# Substitutions in a nanobody against a LytR/CpsA/Psr domain protein

The target is a LytR/CpsA/Psr regulator C-terminal domain-containing protein from Actinomycetota, possibly just one domain of it. Its site combines strands with loops rich in acidic and aromatic residues.

Target sequence: MVPLPIGSTLGARPTVRLLDGTGSQVLRDRLIPALVAAGAEISVIGNAADFEWTDTVVAYHLPENAADAEALAAAIGATAVFDDDPDQPIDLTVTIGSDQETS

Starting nanobody: QVQLQESGGGLVQAGGSLRLSCAASGSTFRIKTMGWYRQAPGKEREFVAGINWAGHTAYADSVKGRFTISRDNDTVYLQMNSLKPEDTAVYYCAASTGLLPGSRDDWDYWGQGTQVTVSS

Computed backbone of the complex, before any changes:
């Protein structure tokens, strides 16, 4: 069963900042279609890392974005976490970890 | 406003173990991630390990399987096993208000460092 896409409410696509925590453009390029299919609007793409986090993380920056973060995390096999950052204008930050390479 | 104090460094023979500690004090409520960097003479400071308050970890490839980072409240530990002479460095504790700092510039607070020397 495919999880319900986030933004199933009309017109409520969460904005996403996508960070590459692995330094691999291949993982990022592969993940973009999955995020878009799950309802994300990717607003920023960045490179993040001198080093490699293991877990891929979907961070929500305000408590009201928790459901969107959890749905997006489920769609890509990641973990949703709260990262309190009220000045962040983008709804969600996805940081790609090495767990996306192959286990 | 945040102070980091490292302890546990010293001299150890190759193959041995050390456990480093870093206690954070002050206005620590915004700290989301702590970790360790190291700097050998003549080299740039390099990442060793990190742990955030959501439980995610990161390790440099050179230490995976030998070092373990852990946390207890505002104190982080680095268990260093199977030490090699190339692990000799000053080890710095670092703290970040970001959940997933990605580079040295993302760390907001730094300790004074503790020397680890691994003799062959």
């Amino acid at each position: 069963m495919v999880p319900l896409p986030i933004g199933s409410t009309l017109g409520a696509r969460p904005t996403v900042r996508l960070l590459d925590g692995t330094g691999s453009q291949v993982l990022r390029d592969r993940l973009i279609p999955a995020l878009v299919a799950a309802g994300a609007e990717i607003s920023v793409i960045g490179n993040a890392a001198d080093f490699e986090w293991t877990d891929t993380v979907v961070a929500y920056h305000l408590p009201e974005n928790a459901a969107d973060a959890e749905a997006l995390a489920a769609a890509i096999g990641a973990t949703a976490v709260f990262d309190d950052d009220p000045d962040q204008p983008i709804d969600l930050t996805v940081t790609i970890g090495s767990d996306q390479e192959t286990s | 406003q945040v102070q980091l104090q490292e302890s546990g460094g010293g001299l150890v023979q190759a193959g041995g173990s050390l456990r480093l500690s870093c206690a954070a004090s002050g206005s620590t409520f915004r700290i989301k991630t702590m970790g360790w960097y190291r700097q050998a003479p003549g080299k740039e400071r390099e990442f060793v390990a990190g742990i955030n308050w959501a439980g995610h970890t990161a390790y440099a490839d050179s230490v995976k399987g030998r070092f373990t980072i852990s946390r207890d409240n505002d104190t982080v530990y680095l268990q260093m096993n199977s030490l090699k002479p190339e692990d000799t460095a000053v080890y710095y504790c670092a703290a970040s208000t970001g959940l997933l700092p990605g580079s040295r510039d993302d760390w907001d607070y730094w300790g004074q460092g503790t020397q680890v020397t691994v003799s062959s």

Numbering is sequential along each chain, not by an antibody scheme. Structures and outcomes alike were computed rather than measured, with binding changes reflecting how a prediction model judged each interface.

Initially, the binder's CDR2 and CDR3 gathered around target W53 and hydrogen-bonded to its loop, while binder K32 and K64 formed salt bridges with target D83 and E52, respectively. Each variant was made from the running best, at first the starting design, and compared with it.

## L99W

The L99W change seemed to hurt predicted binding. In the binder's CDR3, L99 had packed against target V81 and D83. Tryptophan left the complex without a reliable pose, perhaps because its double ring needed more room.

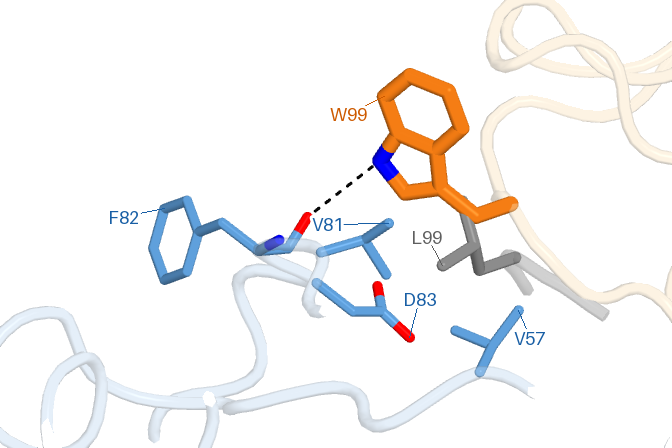
L99W beside target V57, V81, F82 and D83, with the old side chain gray, the new one orange and target residues blue. The close-ups each come from a single predicted structure, whose polar contacts are dashed; a bond that most other predictions lack is treated as absent in the text.

## L100G

Carrying L100G, the binder formed a weaker predicted interaction than the running best. This CDR3 leucine had rested on target W53, V57 and T95. The variant could not be placed confidently; removing the side chain probably cost a hydrophobic anchor.

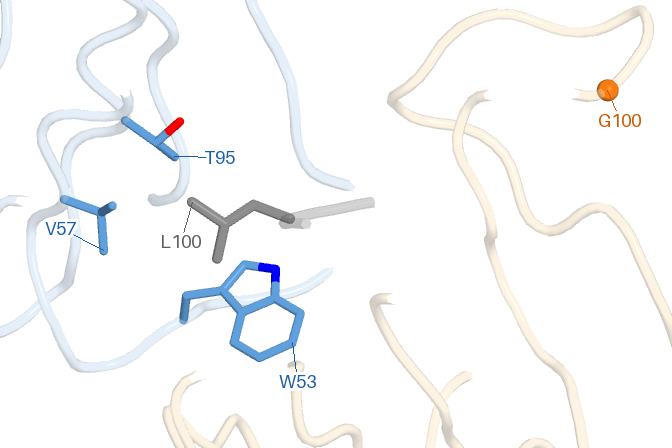
L100G laid onto the earlier design's pose, with target W53, V57 and T95.

## L99F

Predicted binding after L99F was weaker. Phenylalanine is smaller than tryptophan, but it too left the binding mode uncertain. A rigid ring may be a poor replacement for leucine against target V81 and D83.

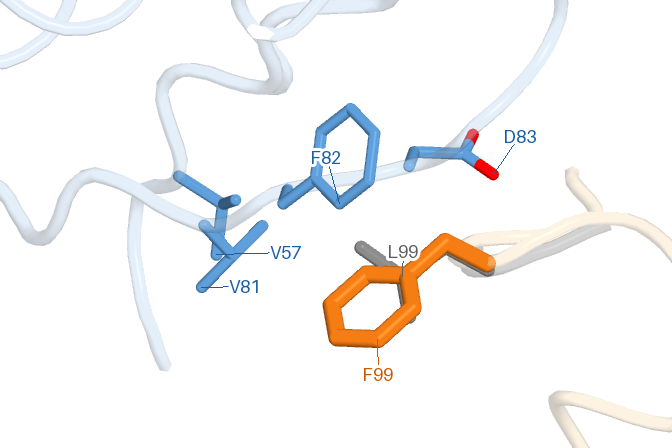
L99F with target V57, V81, F82 and D83.

## S103R

The S103R substitution appeared to harm modelled binding. The CDR3 serine had lain against target D50. Arginine might have paired with that acid, but no dependable pose emerged, a reminder that opposite charges also need suitable geometry.

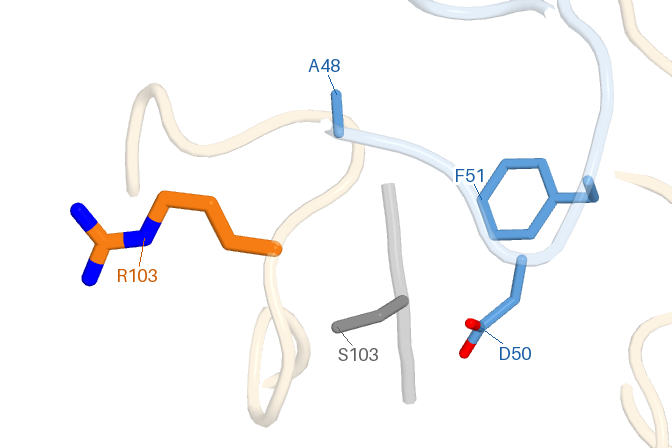
S103R laid onto the earlier design's pose, with target A48, D50 and F51.

## G102P

With G102P, the computed interaction fell below that of the running best. The backbone of this CDR3 glycine had hydrogen-bonded to the backbone of target D50. Proline lacks an amide hydrogen and restricts the chain, either of which could explain why the pose became uncertain.

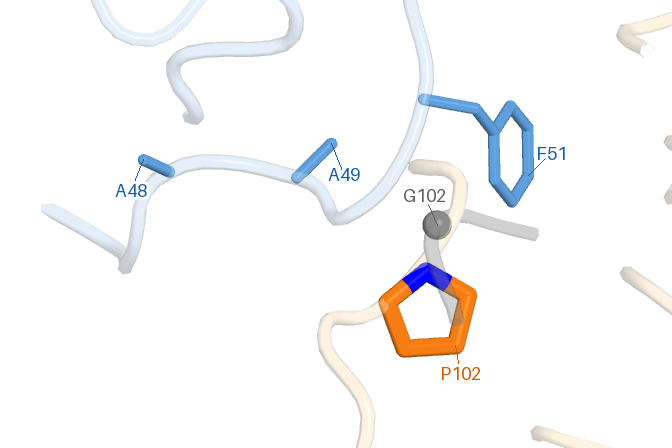
G102P with target A48, A49 and F51.

## G50S

Binding after G50S was predicted to be weaker. Binder G50, in CDR2, had only grazed target W53, yet serine gave no trustworthy complex. Space may have been tight, though so faint a contact explains little.

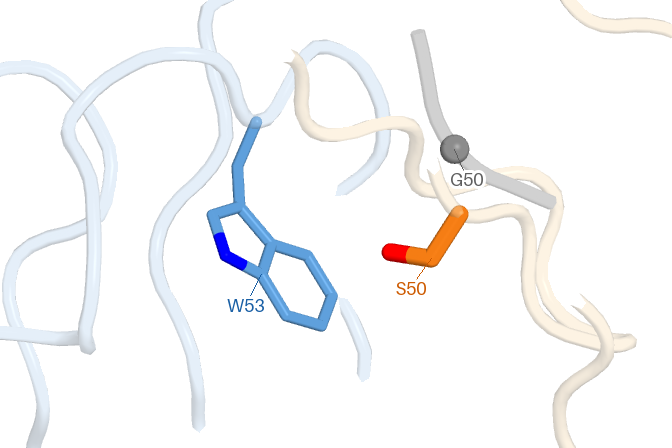
G50S beside target W53.

## A58N

The A58N change seemed to impair predicted binding. The methyl group of this CDR2 alanine had sat against target W53. The larger, polar asparagine produced no convincing arrangement, suggesting a problem of size or polarity.

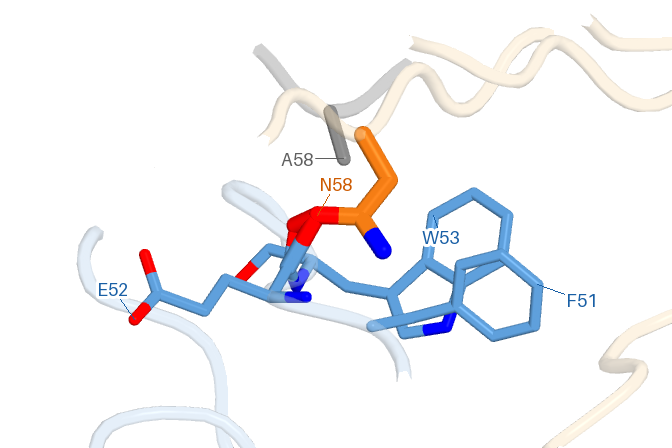
A58N with target F51, E52 and W53.

## A58L

Carrying A58L, the binder was expected to bind more weakly than the running best. Leucine offered a nonpolar replacement for the alanine beside target W53, but its pose was also unresolved. Size therefore looked the likelier obstacle.

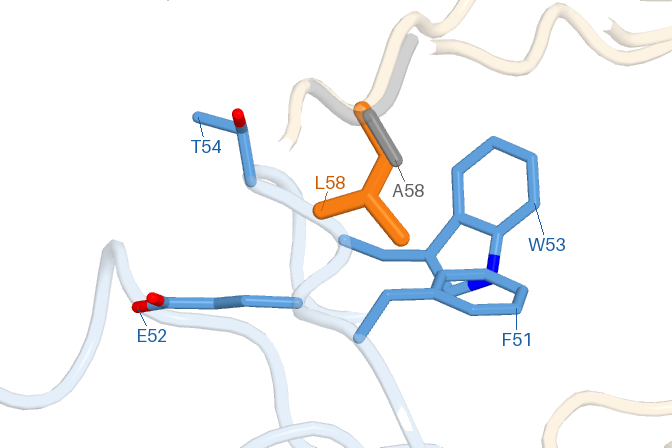
A58L laid onto the earlier design's pose, with target F51, E52, W53 and T54.

## L100M

Predicted binding after L100M was much stronger, and this variant became the running best. Methionine touched the same target residues as leucine: W53, V57 and T95. Its flexible, unbranched chain may have fitted them better.

Elsewhere, the binder's own W53 gained packing on target V81, and binder T57 gained a backbone hydrogen bond to target T54. Binder H56 lost its hydrogen bond to target D55.

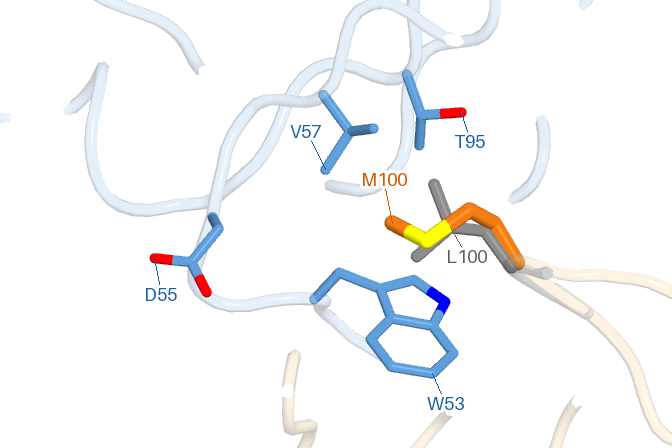
L100M with target W53, D55, V57 and T95.

## L99M

The L99M change appeared to hurt modelled binding, so leucine stayed. Methionine kept the packing on target V81 and D83, leaving the decline unexplained by contacts. A swap that suited one position did not transfer to its neighbor.

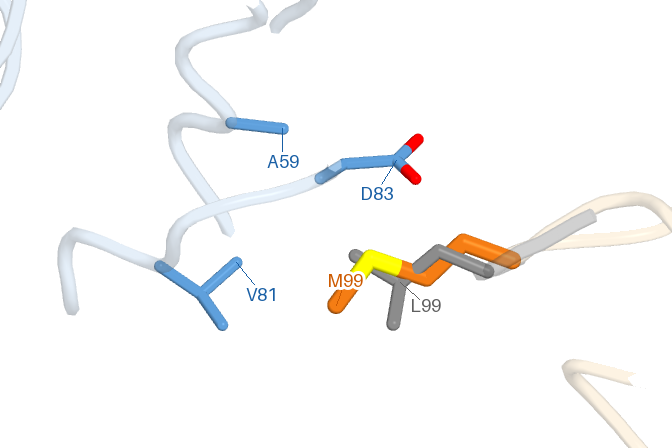
L99M with target A59, V81 and D83.

## G102M

With G102M, the predicted interaction was stronger than that of the running best, and the substitution joined L100M. Methionine preserved glycine's backbone hydrogen bond to target D50 and added packing on target L19 and A49. Covering these nonpolar residues plausibly outweighed the loss of the salt bridge between binder K64 and target E52.

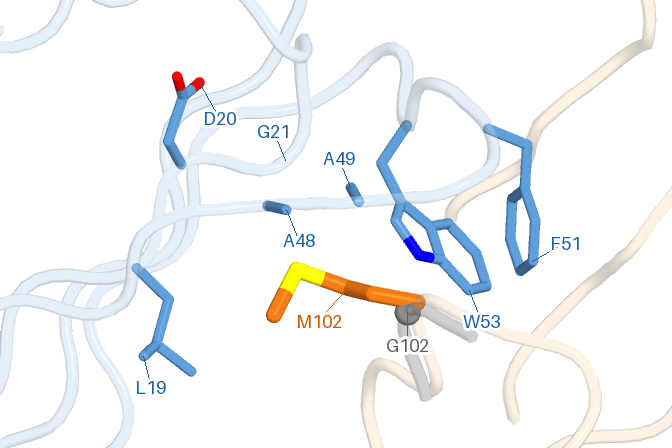
G102M with target L19, D20, G21, A48, A49, F51 and W53.

## Y59W

Computed binding after Y59W was stronger, and it too was carried forward. The CDR2 tyrosine had scarcely reached target E52, whereas the tryptophan residue made a backbone-to-backbone hydrogen bond with it. Binder K64 regained its salt bridge, and binder T57 gained a backbone hydrogen bond to target D55.

Binder T33, S103 and W107 lost their packing on target W53, D50 and F51, respectively. Since the new bond at position 59 involved only backbone, the larger ring probably acted indirectly, by changing how CDR2 sat.

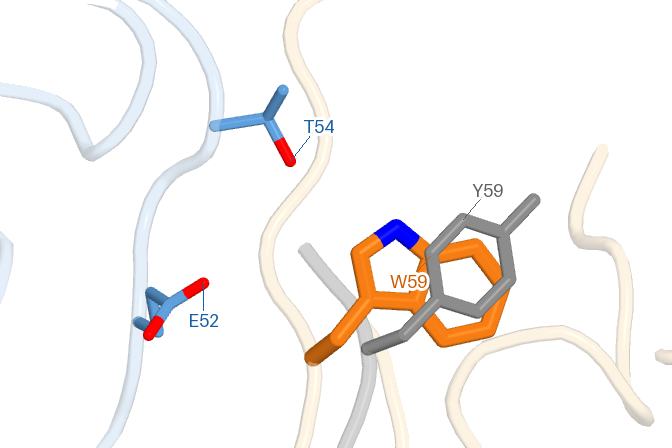
Y59W with target E52 and T54.

## A58L

On this updated background, A58L seemed to hurt predicted binding badly. Leucine touched target F51 and W53, as alanine now did, and binder L99 and S103 picked up packing. However, binder H56 left target W53, and both the T57 bond to target D55 and the K64 salt bridge disappeared. The extra bulk may have displaced CDR2.

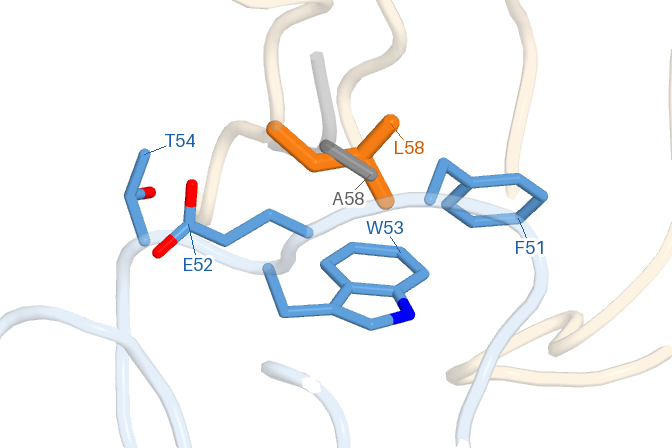
A58L with target F51, E52, W53 and T54.

## M102K

Carrying M102K, the binder formed a far weaker modelled interaction than the running best. Lysine kept the backbone bond to target D50 and the packing on target L19 and A49, but lost a contact methionine now made with target D20. Binder T33 returned to target W53. Placing a charge against a largely nonpolar patch was probably costly, even with acids nearby.

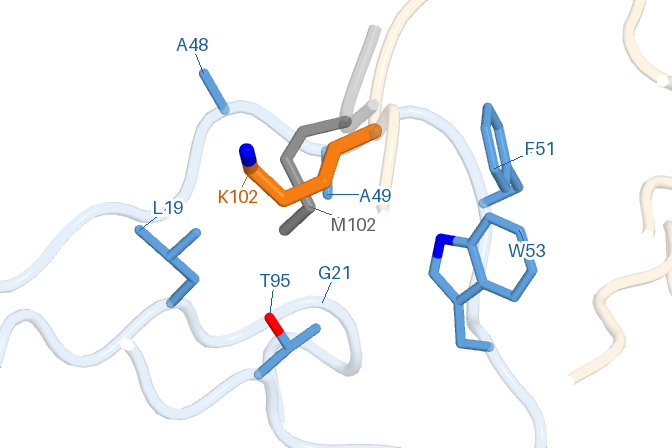
M102K with target L19, G21, A48, A49, F51, W53 and T95.

## M102G

Predicted binding after the reversion M102G was weaker. Glycine retained the backbone bond to target D50 but gave up the packing on target L19, D20 and A49, and binder T57 lost its bond to target D55. This supported a contribution from the methionine side chain itself.

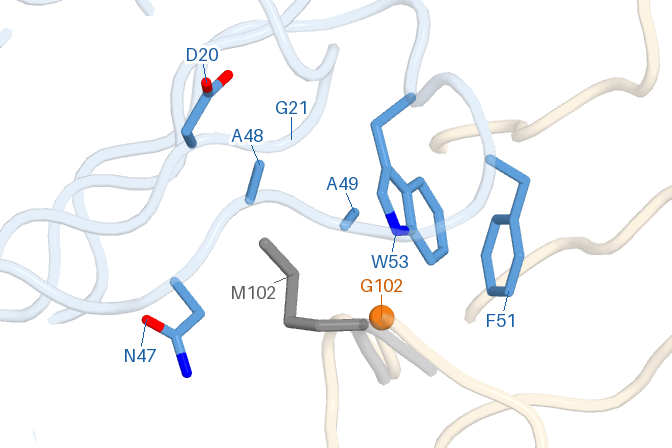
M102G with target D20, G21, N47, A48, A49, F51 and W53.

## L99Y

The L99Y change appeared to damage computed binding severely. Leucine at this stage touched only target D83, and tyrosine reached V81 as well. Yet binder W53 lost its own contact with target V81, and binder T57 lost its bond to target D55. As with the other aromatics here, the ring may have crowded its surroundings.

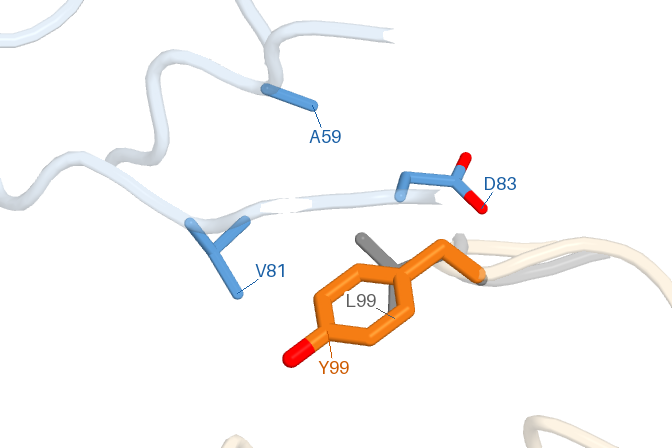
L99Y with target A59, V81 and D83.

## W53R

With W53R in the binder's CDR2, the predicted interaction roughly matched that of the running best, which was retained. Tryptophan had packed on target V81, while arginine merely brushed target D83, without a salt bridge. The tryptophan's packing thus seemed dispensable.

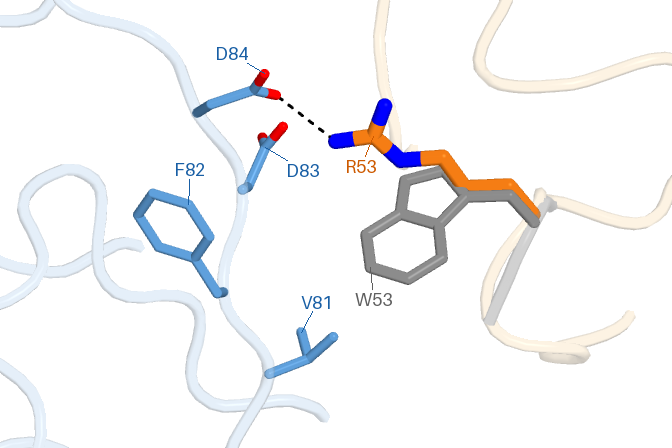
Binder W53R with target V81, F82, D83 and D84.

## A58R

Binding after A58R was predicted to be much weaker. Alanine had nestled against target F51 and W53, and with arginine the complex could not be modelled confidently. Excess bulk again offered the simplest explanation.

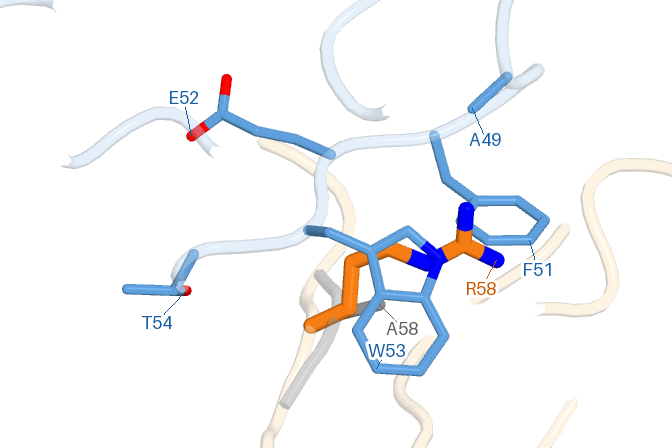
A58R laid onto the earlier design's pose, with target A49, F51, E52, W53 and T54.

## The resulting design

The overall best carried L100M, G102M and Y59W. Its interface was confidently modelled, and its predicted binding was far stronger than the starting design's.

Final nanobody: QVQLQESGGGLVQAGGSLRLSCAASGSTFRIKTMGWYRQAPGKEREFVAGINWAGHTAWADSVKGRFTISRDNDTVYLQMNSLKPEDTAVYYCAASTGLMPMSRDDWDYWGQGTQVTVSS

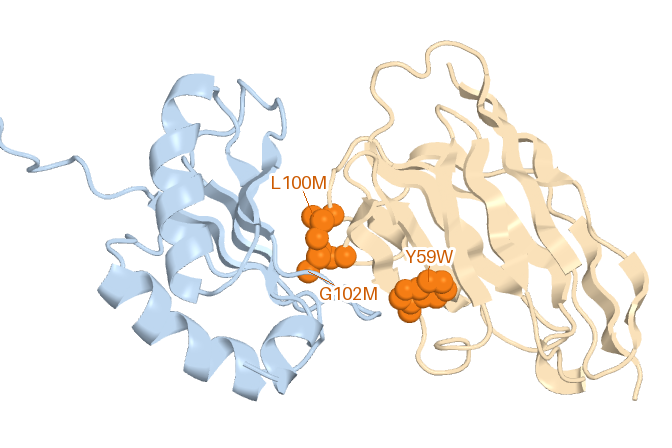
The whole final complex, with the target pale blue, the binder pale orange and side chains that differ from the start as orange spheres.

## What this target wants from a binder

The predictions favored flexible, nonpolar side chains at two CDR3 positions: methionine at 100, against target W53, V57 and T95, and methionine at 102, over target L19, D20 and A49. Binder A58, H56 and P101 also packed around target W53, and tryptophan was preferred to tyrosine at binder position 59.

Backbone hydrogen bonds from binder T57, W59, P101 and M102 held the target loop running from D50 to D55. Binder K32 and K64 supplied salt bridges, although neither was tested by substitution.

The models favored keeping binder G50, A58 and S103 small, and preferred L99 to methionine or any aromatic tried. They disfavored glycine at 100 and proline, lysine or glycine at 102. Despite the site's acidity, no added positive charge improved predicted binding; close nonpolar fit and backbone pairing appeared to matter more.